# Side-chain swaps in a minibinder against a phage portal protein

The target was the phage portal protein from an Oscillospiraceae bacterium, possibly a single domain of it.

Target sequence: MADENVTYAGNLSAFFAQNAQPIETVKVAVSKRFIDPTTGKPAEWELKAIPADKNGKLRNKNLKPVPVEGKHGVYTMQLDTAKYFSEMIAATVAFPNLSDAELQNSYGVMGEEALLGKMLLPGEYDNLLAAVQSVNGYDEDAEKQADEVQQVKN

Starting binder: QPTLKELKKEAKKLPKPKRNMFRIQAQDAMSQFGVSDDDDDDDEALSGMDPADRAELMRQLAGQLRQLQR

Computed backbone of the complex, before any changes:
Amino acid sequence: MADENVTYAGNLSAFFAQNAQPIETVKVAVSKRFIDPTTGKPAEWELKAIPADKNGKLRNKNLKPVPVEGKHGVYTMQLDTAKYFSEMIAATVAFPNLSDAELQNSYGVMGEEALLGKMLLPGEYDNLLAAVQSVNGYDEDAEKQADEVQQVKN
Amino acid sequence: QPTLKELKKEAKKLPKPKRNMFRIQAQDAMSQFGVSDDDDDDDEALSGMDPADRAELMRQLAGQLRQLQR
Repeated sequence: MADENVTYAGNLSAFFAQNAQPIETVKVAVSKRFIDPTTGKPAEWELKAIPADKNGKLRNKNLKPVPVEGKHGVYTMQLDTAKYFSEMIAATVAFPNLSDAELQNSYGVMGEEALLGKMLLPGEYDNLLAAVQSVNGYDEDAEKQADEVQQVKN
Repeated sequence: QPTLKELKKEAKKLPKPKRNMFRIQAQDAMSQFGVSDDDDDDDEALSGMDPADRAELMRQLAGQLRQLQR
């Protein structure tokens, strides 16, 4: 009977995968140098937030052991933050296809990170990085608001 | 040796994406020592740490900040 759904765990229906709103692609202006031949205007980049489990894998693969100064044989794990975010950019950009071999070859590089470094001016790269951080929920204001809610309970 | 408050003050001079990178690095480093980076007094958050661990954390954060300032 359909009424049985009304009585369990509140309204779980909103959280089922088939009922959740999809993660939408966000279009951003990154550079004016790459003109879309069909519109004659700068091509927009398309960003899609990565799932939390994929983000966790990116963090884990970019942890490296660093010796603790003054402690014989003791290490901490340090996140290689520059490489982590560089890989997050590559994972978040849905368009253009940064893994396309012909695109990479046209810039004389191999790899998505090297490609971005050749394609973009420094300011364009920083703007793309900021947009990628925002799409993935790493905006400072959002995290600050979440921390303030936690501190109120304390 | 710099304090966490001094490091965060210097980090605010960075462009926004680099401030976010430093903030995430700091959160990750503090989490490894069992410390939360709240909005409270940062030096009070670290007061319960073993002094050697606190010194190592500050060295790591200062090093990361210097790399981001390039």

All structures and outcomes here were computed predictions, and no affinity was measured.

## Helix 2 and the target's helical face

The first step was M21Q, replacing a binder methionine that rested against target T81, A82 and F85. Predicted affinity decreased sharply, and the binder could not be placed reliably. In this setting, an amide was probably a poor substitute for methionine's nonpolar packing.

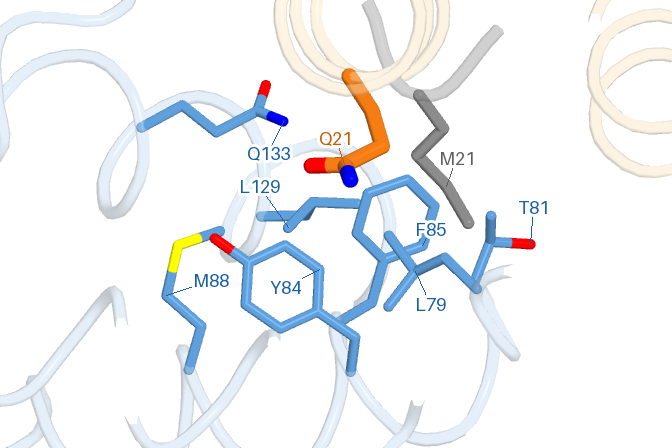
M21Q near target T81, Y84, F85 and Q133, with the old side chain in gray, the new one in orange and target residues in blue. The close-ups each come from a single predicted structure, whose polar contacts are dashed; some don't hold up in repeat predictions, and the text doesn't count them.

Q25E, also made on the starting design, changed a glutamine that touched target L79 and hydrogen-bonded to T81. The calculation strongly disfavored it and gave no dependable pose. Glutamate has a similar shape but adds a charge and lacks the amide's hydrogen-bond donor, which may have mattered among these neighbors.

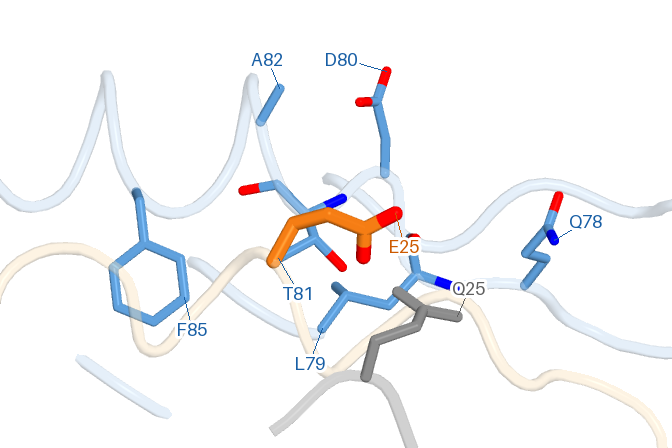
Q25E laid onto the earlier pose, beside target L79, D80 and T81.

M21Y put an aromatic ring where methionine had met target T81, A82 and F85. It was predicted to be very harmful. No trustworthy arrangement emerged, though the rigid ring may have fitted less easily than a flexible chain.

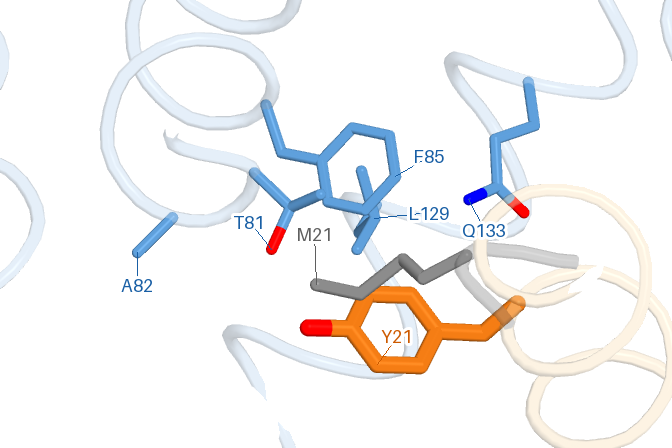
M21Y with target T81, A82 and F85.

K16L+Q27I+E56D altered a lysine paired with target D139, a glutamine with no consistent partner, and a helix 4 glutamate lying against target V68. Together the swaps were predicted to destabilize the complex greatly, and its geometry became uncertain. Removing a salt bridge and shortening residue 56 were plausible costs, but their effects could not be separated.

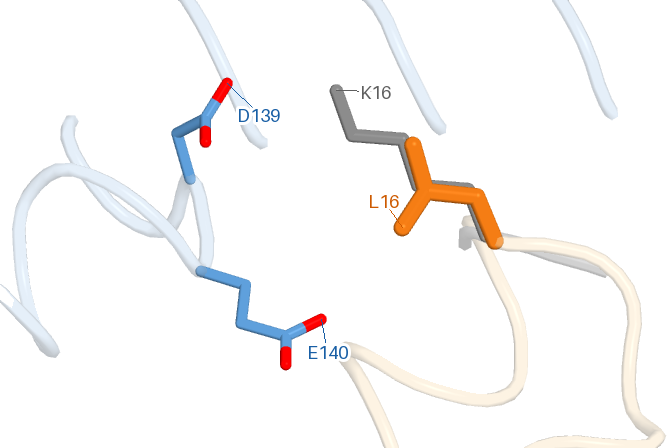
K16L overlaid on the earlier pose, near target D139 and E140.

R23I replaced an arginine that hydrogen-bonded to the backbone of target Y138, leaned on E140 and formed a salt bridge with E143. Predicted affinity decreased. The model offered no reliable contacts, but isoleucine could have supplied neither polar interaction.

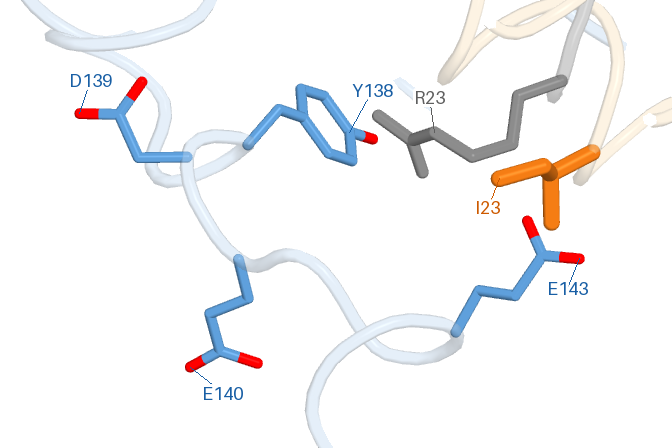
R23I beside target Y138, E140 and E143.

R23N put a short amide in place of the same arginine, which reached target Y138, E140 and E143. This was strongly disfavored by the calculation, with the pose unresolved. Polarity alone apparently did not replace arginine's length and charge in the starting design, which remained the current lead.

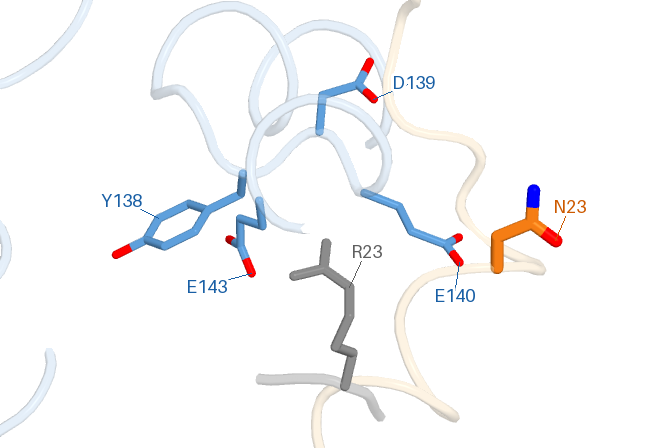
R23N superimposed on the earlier pose, with target Y138, E140 and E143.

## The target strand around Q78 and the nearby helices

A29L enlarged a helix 2 alanine that had no lasting contact with the target. The swap was predicted to stabilize the complex, and this design became the current lead. L29 lay against target T76 and Q78, suggesting that leucine covered surface beyond alanine's reach.

The pose also shifted. Binder K18 gained a salt bridge to target D126, and binder M21 reached target L79 and Y84. The salt bridges from binder K16 and R19 to target D139 and E140 dropped out, as did the hydrogen bond from the binder's P17 backbone to target Q133.

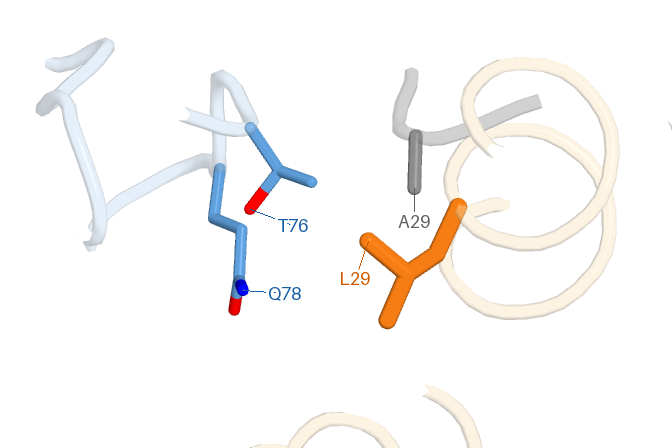
A29L with target T76 and Q78.

Q64W exchanged a helix 4 glutamine that touched and hydrogen-bonded to target Q78. Relative to the A29L design, it was predicted to be harmful. Tryptophan contacted target Q78 and T81 without the hydrogen bond, and the binder moved again. Its K16, R19 and P17 interactions returned, but L29 left target Q78 and M21 left target L79 and Y84. The bulky ring may have displaced more useful packing than it added.

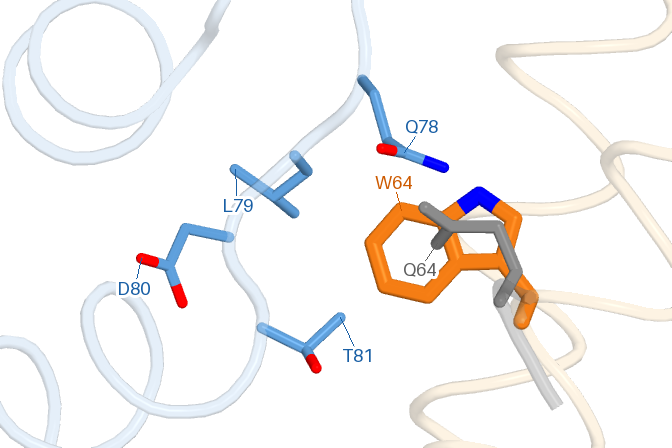
Q64W beside target Q78 and T81.

K18Y replaced the lysine that lay on target F85 and paired with D126. Predicted affinity increased, making A29L+K18Y the current lead. Tyrosine sat against target F85, D126 and L129 and hydrogen-bonded to D126, while the binder's P17 backbone regained its bond to target Q133. A ring tipped with a hydroxyl probably suited this mixed patch, covering its nonpolar part while still giving the aspartate a partner.

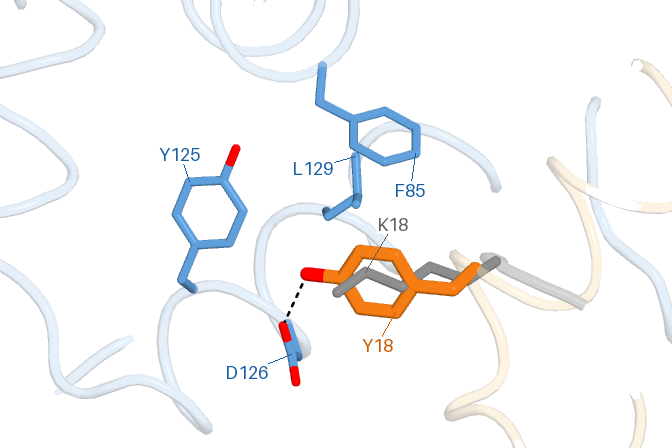
K18Y among target F85, Y125, D126 and L129.

L29W enlarged the leucine resting on target T76 and Q78. The calculation disfavored the change. Tryptophan kept both neighbors and added target M77, and binder N20, R23 and I24 gained contacts. However, binder Y18, M21 and Q32 lost their packing with target F85, Y84 and T76, respectively. Leucine seemed large enough to reach the strand without disturbing the rest of the helix.

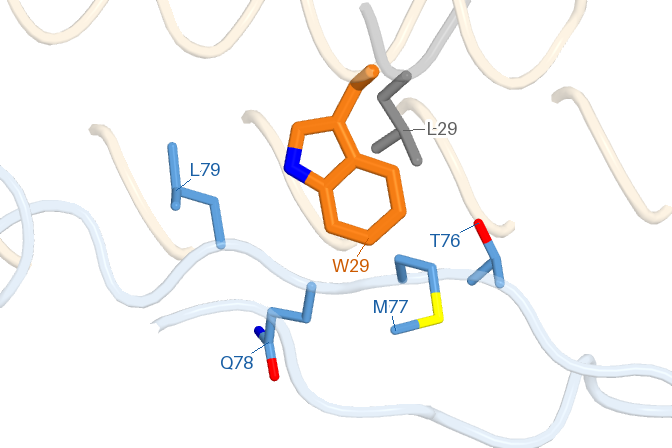
L29W along target T76, M77 and Q78.

## Contacts along helices 2 and 4

M21G+Q32A+Q67E came next. M21 had contacted target Y84 and F85, while Q32 had touched target T76 and M77 and hydrogen-bonded to the M77 backbone. Q67 had only grazed target K64, L79, D80 and T81. A large decrease in predicted affinity followed.

G21 scarcely reached target F85, and A32 and E67 had no persistent partners. Binder Q25 gained a hydrogen bond to target T81, while binder Q60 lost one to the target's P67 backbone. Stripping down two interface side chains was a likely cause, and glycine also tends to weaken helices, but no swap was isolated.

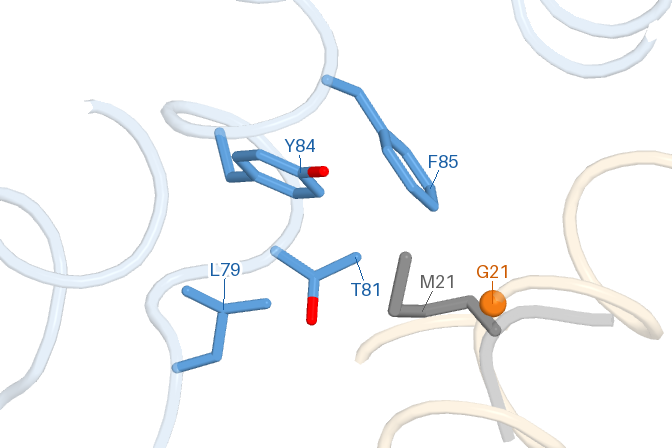
M21G near target Y84 and F85.

P17D changed a proline that nestled against target L129 and A130 and bonded through its backbone to Q133. It was predicted to destabilize the complex severely, and no credible pose was found. A carboxylate was probably ill suited to a nonpolar spot so close to target D126.

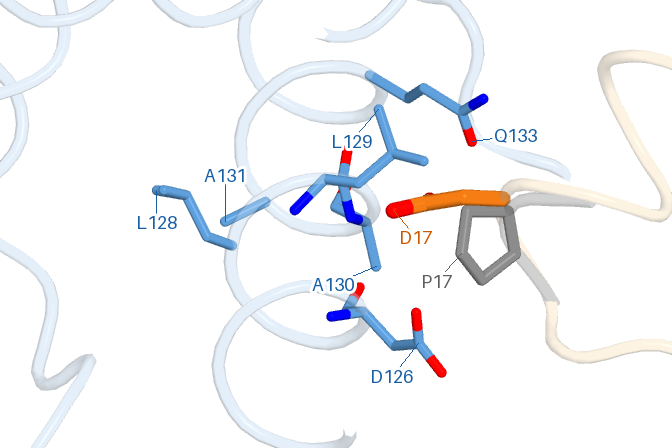
P17D placed on the earlier pose, with target D126, L129, A130 and Q133.

D53E+Q64L+R70K involved an aspartate salt-bridged to target K71, a glutamine against target Q78, and a terminal arginine that brushed target Y125. The combination was predicted to be harmful. E53 kept the bridge and added packing with K71, but L64 left Q78 and only skimmed target T81, and K70 made no regular contact. Binder Q60 also lost its bond to the target's P67 backbone. These losses may together have outweighed the added packing.

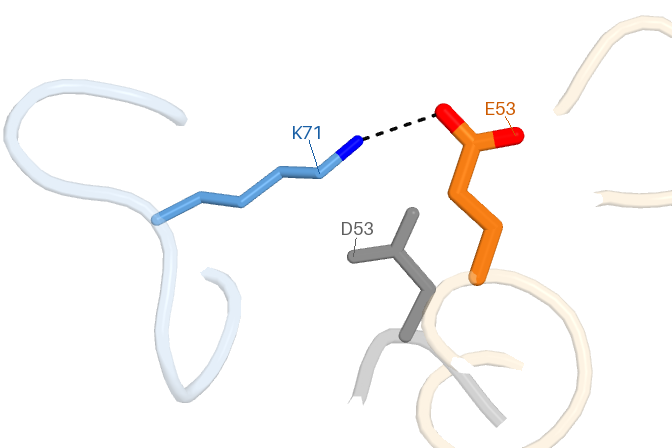
D53E beside target K71.

R23Y replaced an arginine whose contact in the current lead was a salt bridge to target E143. Predicted affinity was essentially unchanged, and the swap was not carried forward. Tyrosine found no stable partner, so the bridge seemed to contribute little here. Arginine had been more extensively engaged in the starting design, which might explain the cost of replacing it there, although the substitutes also differed.

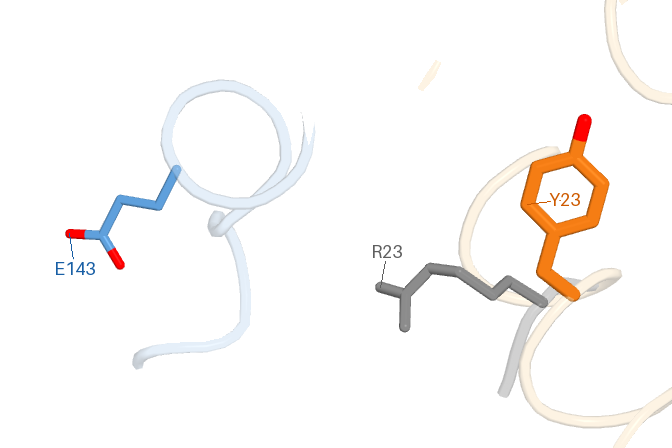
R23Y with target E143.

In P17T+Q25M+E56M, the proline had contacted target L129, A130 and Q133, and the glutamine had lightly touched target L79 and T81. The glutamate had lain against target V68 and E69, bonding to the E69 backbone despite their like charges. The calculation strongly disfavored this set. With the binder's position uncertain, contacts could not explain the result, though losing the proline's fit was one possibility.

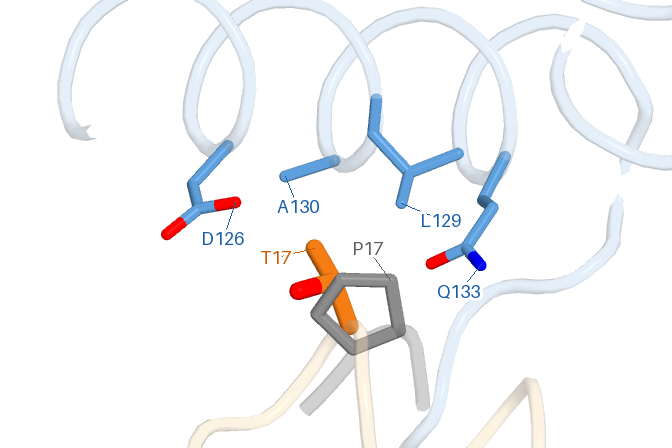
P17T near target L129, A130 and Q133.

P17F changed only the proline beside target L129, A130 and Q133. Predicted affinity decreased steeply, and the model settled on no reliable placement. Since both an acid and a large hydrophobe had fared poorly, the site probably depended on proline's compact shape or its constraint on the backbone.

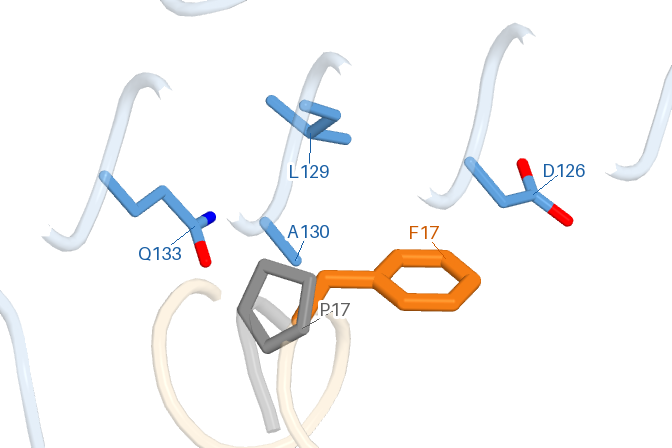
P17F with target D126, L129, A130 and Q133.

R23K+D28W+Q64S changed the arginine paired with target E143, an aspartate in marginal contact with target R59 and M77, and the glutamine on target Q78. These swaps were predicted to destabilize the complex. K23 preserved the salt bridge and S64 hydrogen-bonded to Q78. W28 spread over target R59, L63, Q78 and L79 and bonded to the M77 backbone.

The binder's I24, Q25 and R59 also gained contacts, but its Y18, M21 and L29 lost packing with target F85, Y84 and T76, respectively. Those losses may have mattered more than the additions, though the contacts gave no clear explanation.

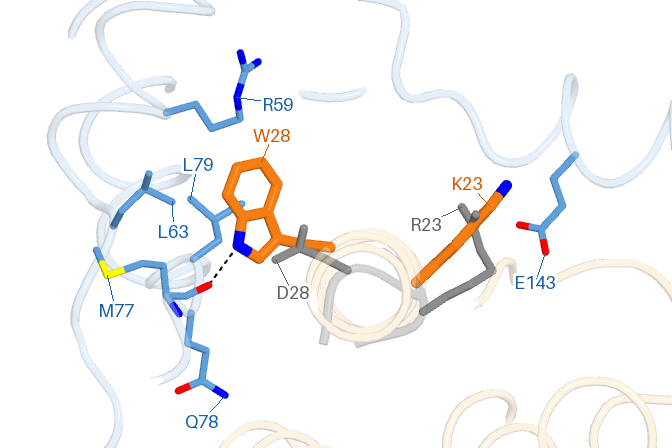
D28W and R23K with target R59, L63, M77, L79 and E143.

P17F+Q67I+L68Y altered the proline at target L129, A130 and Q133, the glutamine loosely adjoining target K64 and L79 through T81, and a leucine seated on target T81 and F85. The set was predicted to be very harmful and yielded no dependable structure. P17F alone had been enough for a large loss, so little could be learned about the helix 4 swaps.

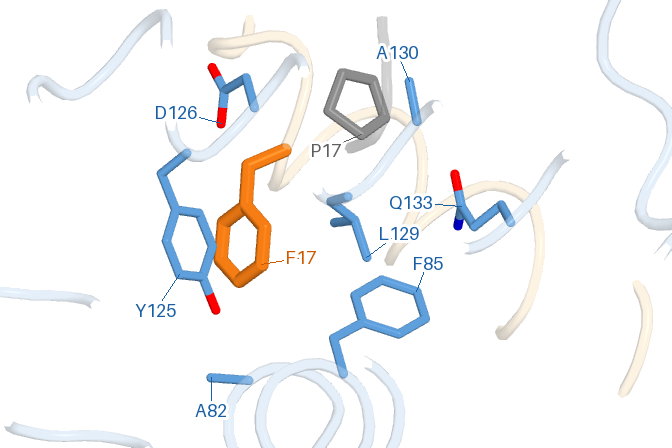
P17F amid target F85, D126, L129, A130 and Q133.

M21Q+Q25E+D28Y changed one face of helix 2. M21 had rested on target Y84 and F85, Q25 had just reached target L79 and T81, and D28 had grazed target R59 and M77. The calculation favored the combination, which became the current lead.

Q21 stayed against target F85 and hydrogen-bonded to Q133. E25 formed a salt bridge with target R59 and touched L79, while Y28 lay against that same arginine. Binder P17 gained packing with target D126, and binder N20 with target Q133 and E140, whereas binder Q60 lost packing with target T76.

M21Q and Q25E had each been strongly disfavored alone in the starting design, where binder D28 paired with target R59. Replacing D28 may have freed the arginine for E25 and avoided crowding two acids on adjacent helical turns. A29L and K18Y were now present too, so no single swap could be credited with the reversal.

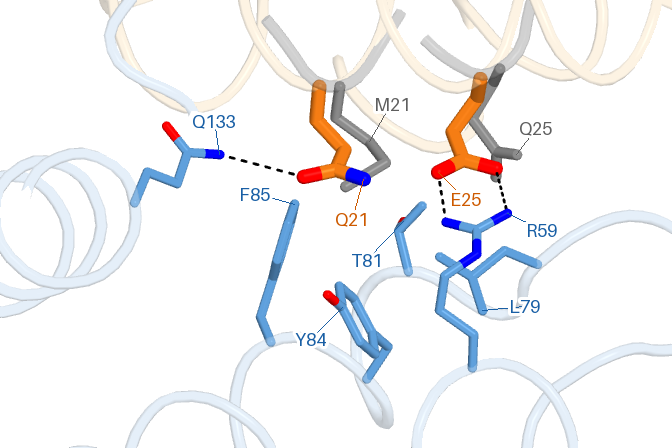
M21Q and Q25E with target R59, L79, F85 and Q133.

## The interface as a whole

The best design overall carried K18Y+M21Q+Q25E+D28Y+A29L. Its predicted affinity was far above that of the starting design, and its interface was modelled with confidence.

Final binder: QPTLKELKKEAKKLPKPYRNQFRIEAQYLMSQFGVSDDDDDDDEALSGMDPADRAELMRQLAGQLRQLQR

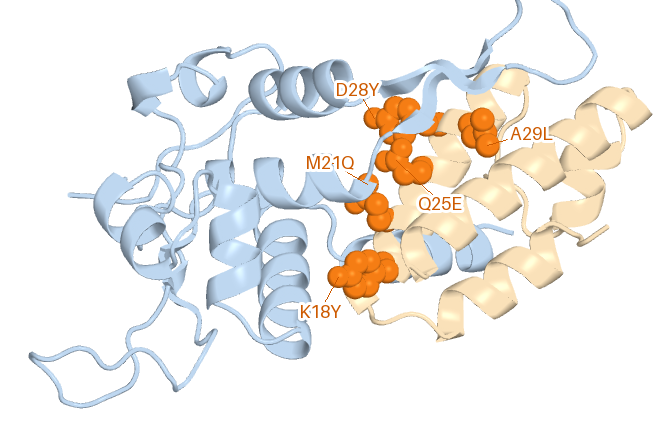
The final complex, with the target in pale blue, the binder in pale orange and the side chains that differ from the start as orange spheres.

On binder helix 2, the predictions favored proline at 17 against target L129 and A130, tyrosine at 18 across target F85, D126 and L129, and a medium-sized hydrophobe, leucine, at 29 on target T76 and Q78. Single swaps supported each of these choices. An amide at 21, an acid at 25 and an aromatic ring at 28 were favored as a group, engaging target Q133 and R59. Arginine at 23 faced the acidic target E143, although tyrosine there was predicted to be harmless in an intermediate design.

Retained binder residues completed the modelled interface, with less direct evidence for each. Q32, Q60, Q64 and Q67 lined the target from T76 to T81, and L68 met target T81 and F85. Binder K16, R19, D53 and R59 paired with target D139, E140, K71 and E69, respectively.

The predictions argued against replacing P17, placing tryptophan at 29 or 64, or changing 21 or 25 alone in the starting design. They favored side chains that matched the local chemistry and suited their binder neighbors over bulk that gained contacts in one place while giving up packing in another.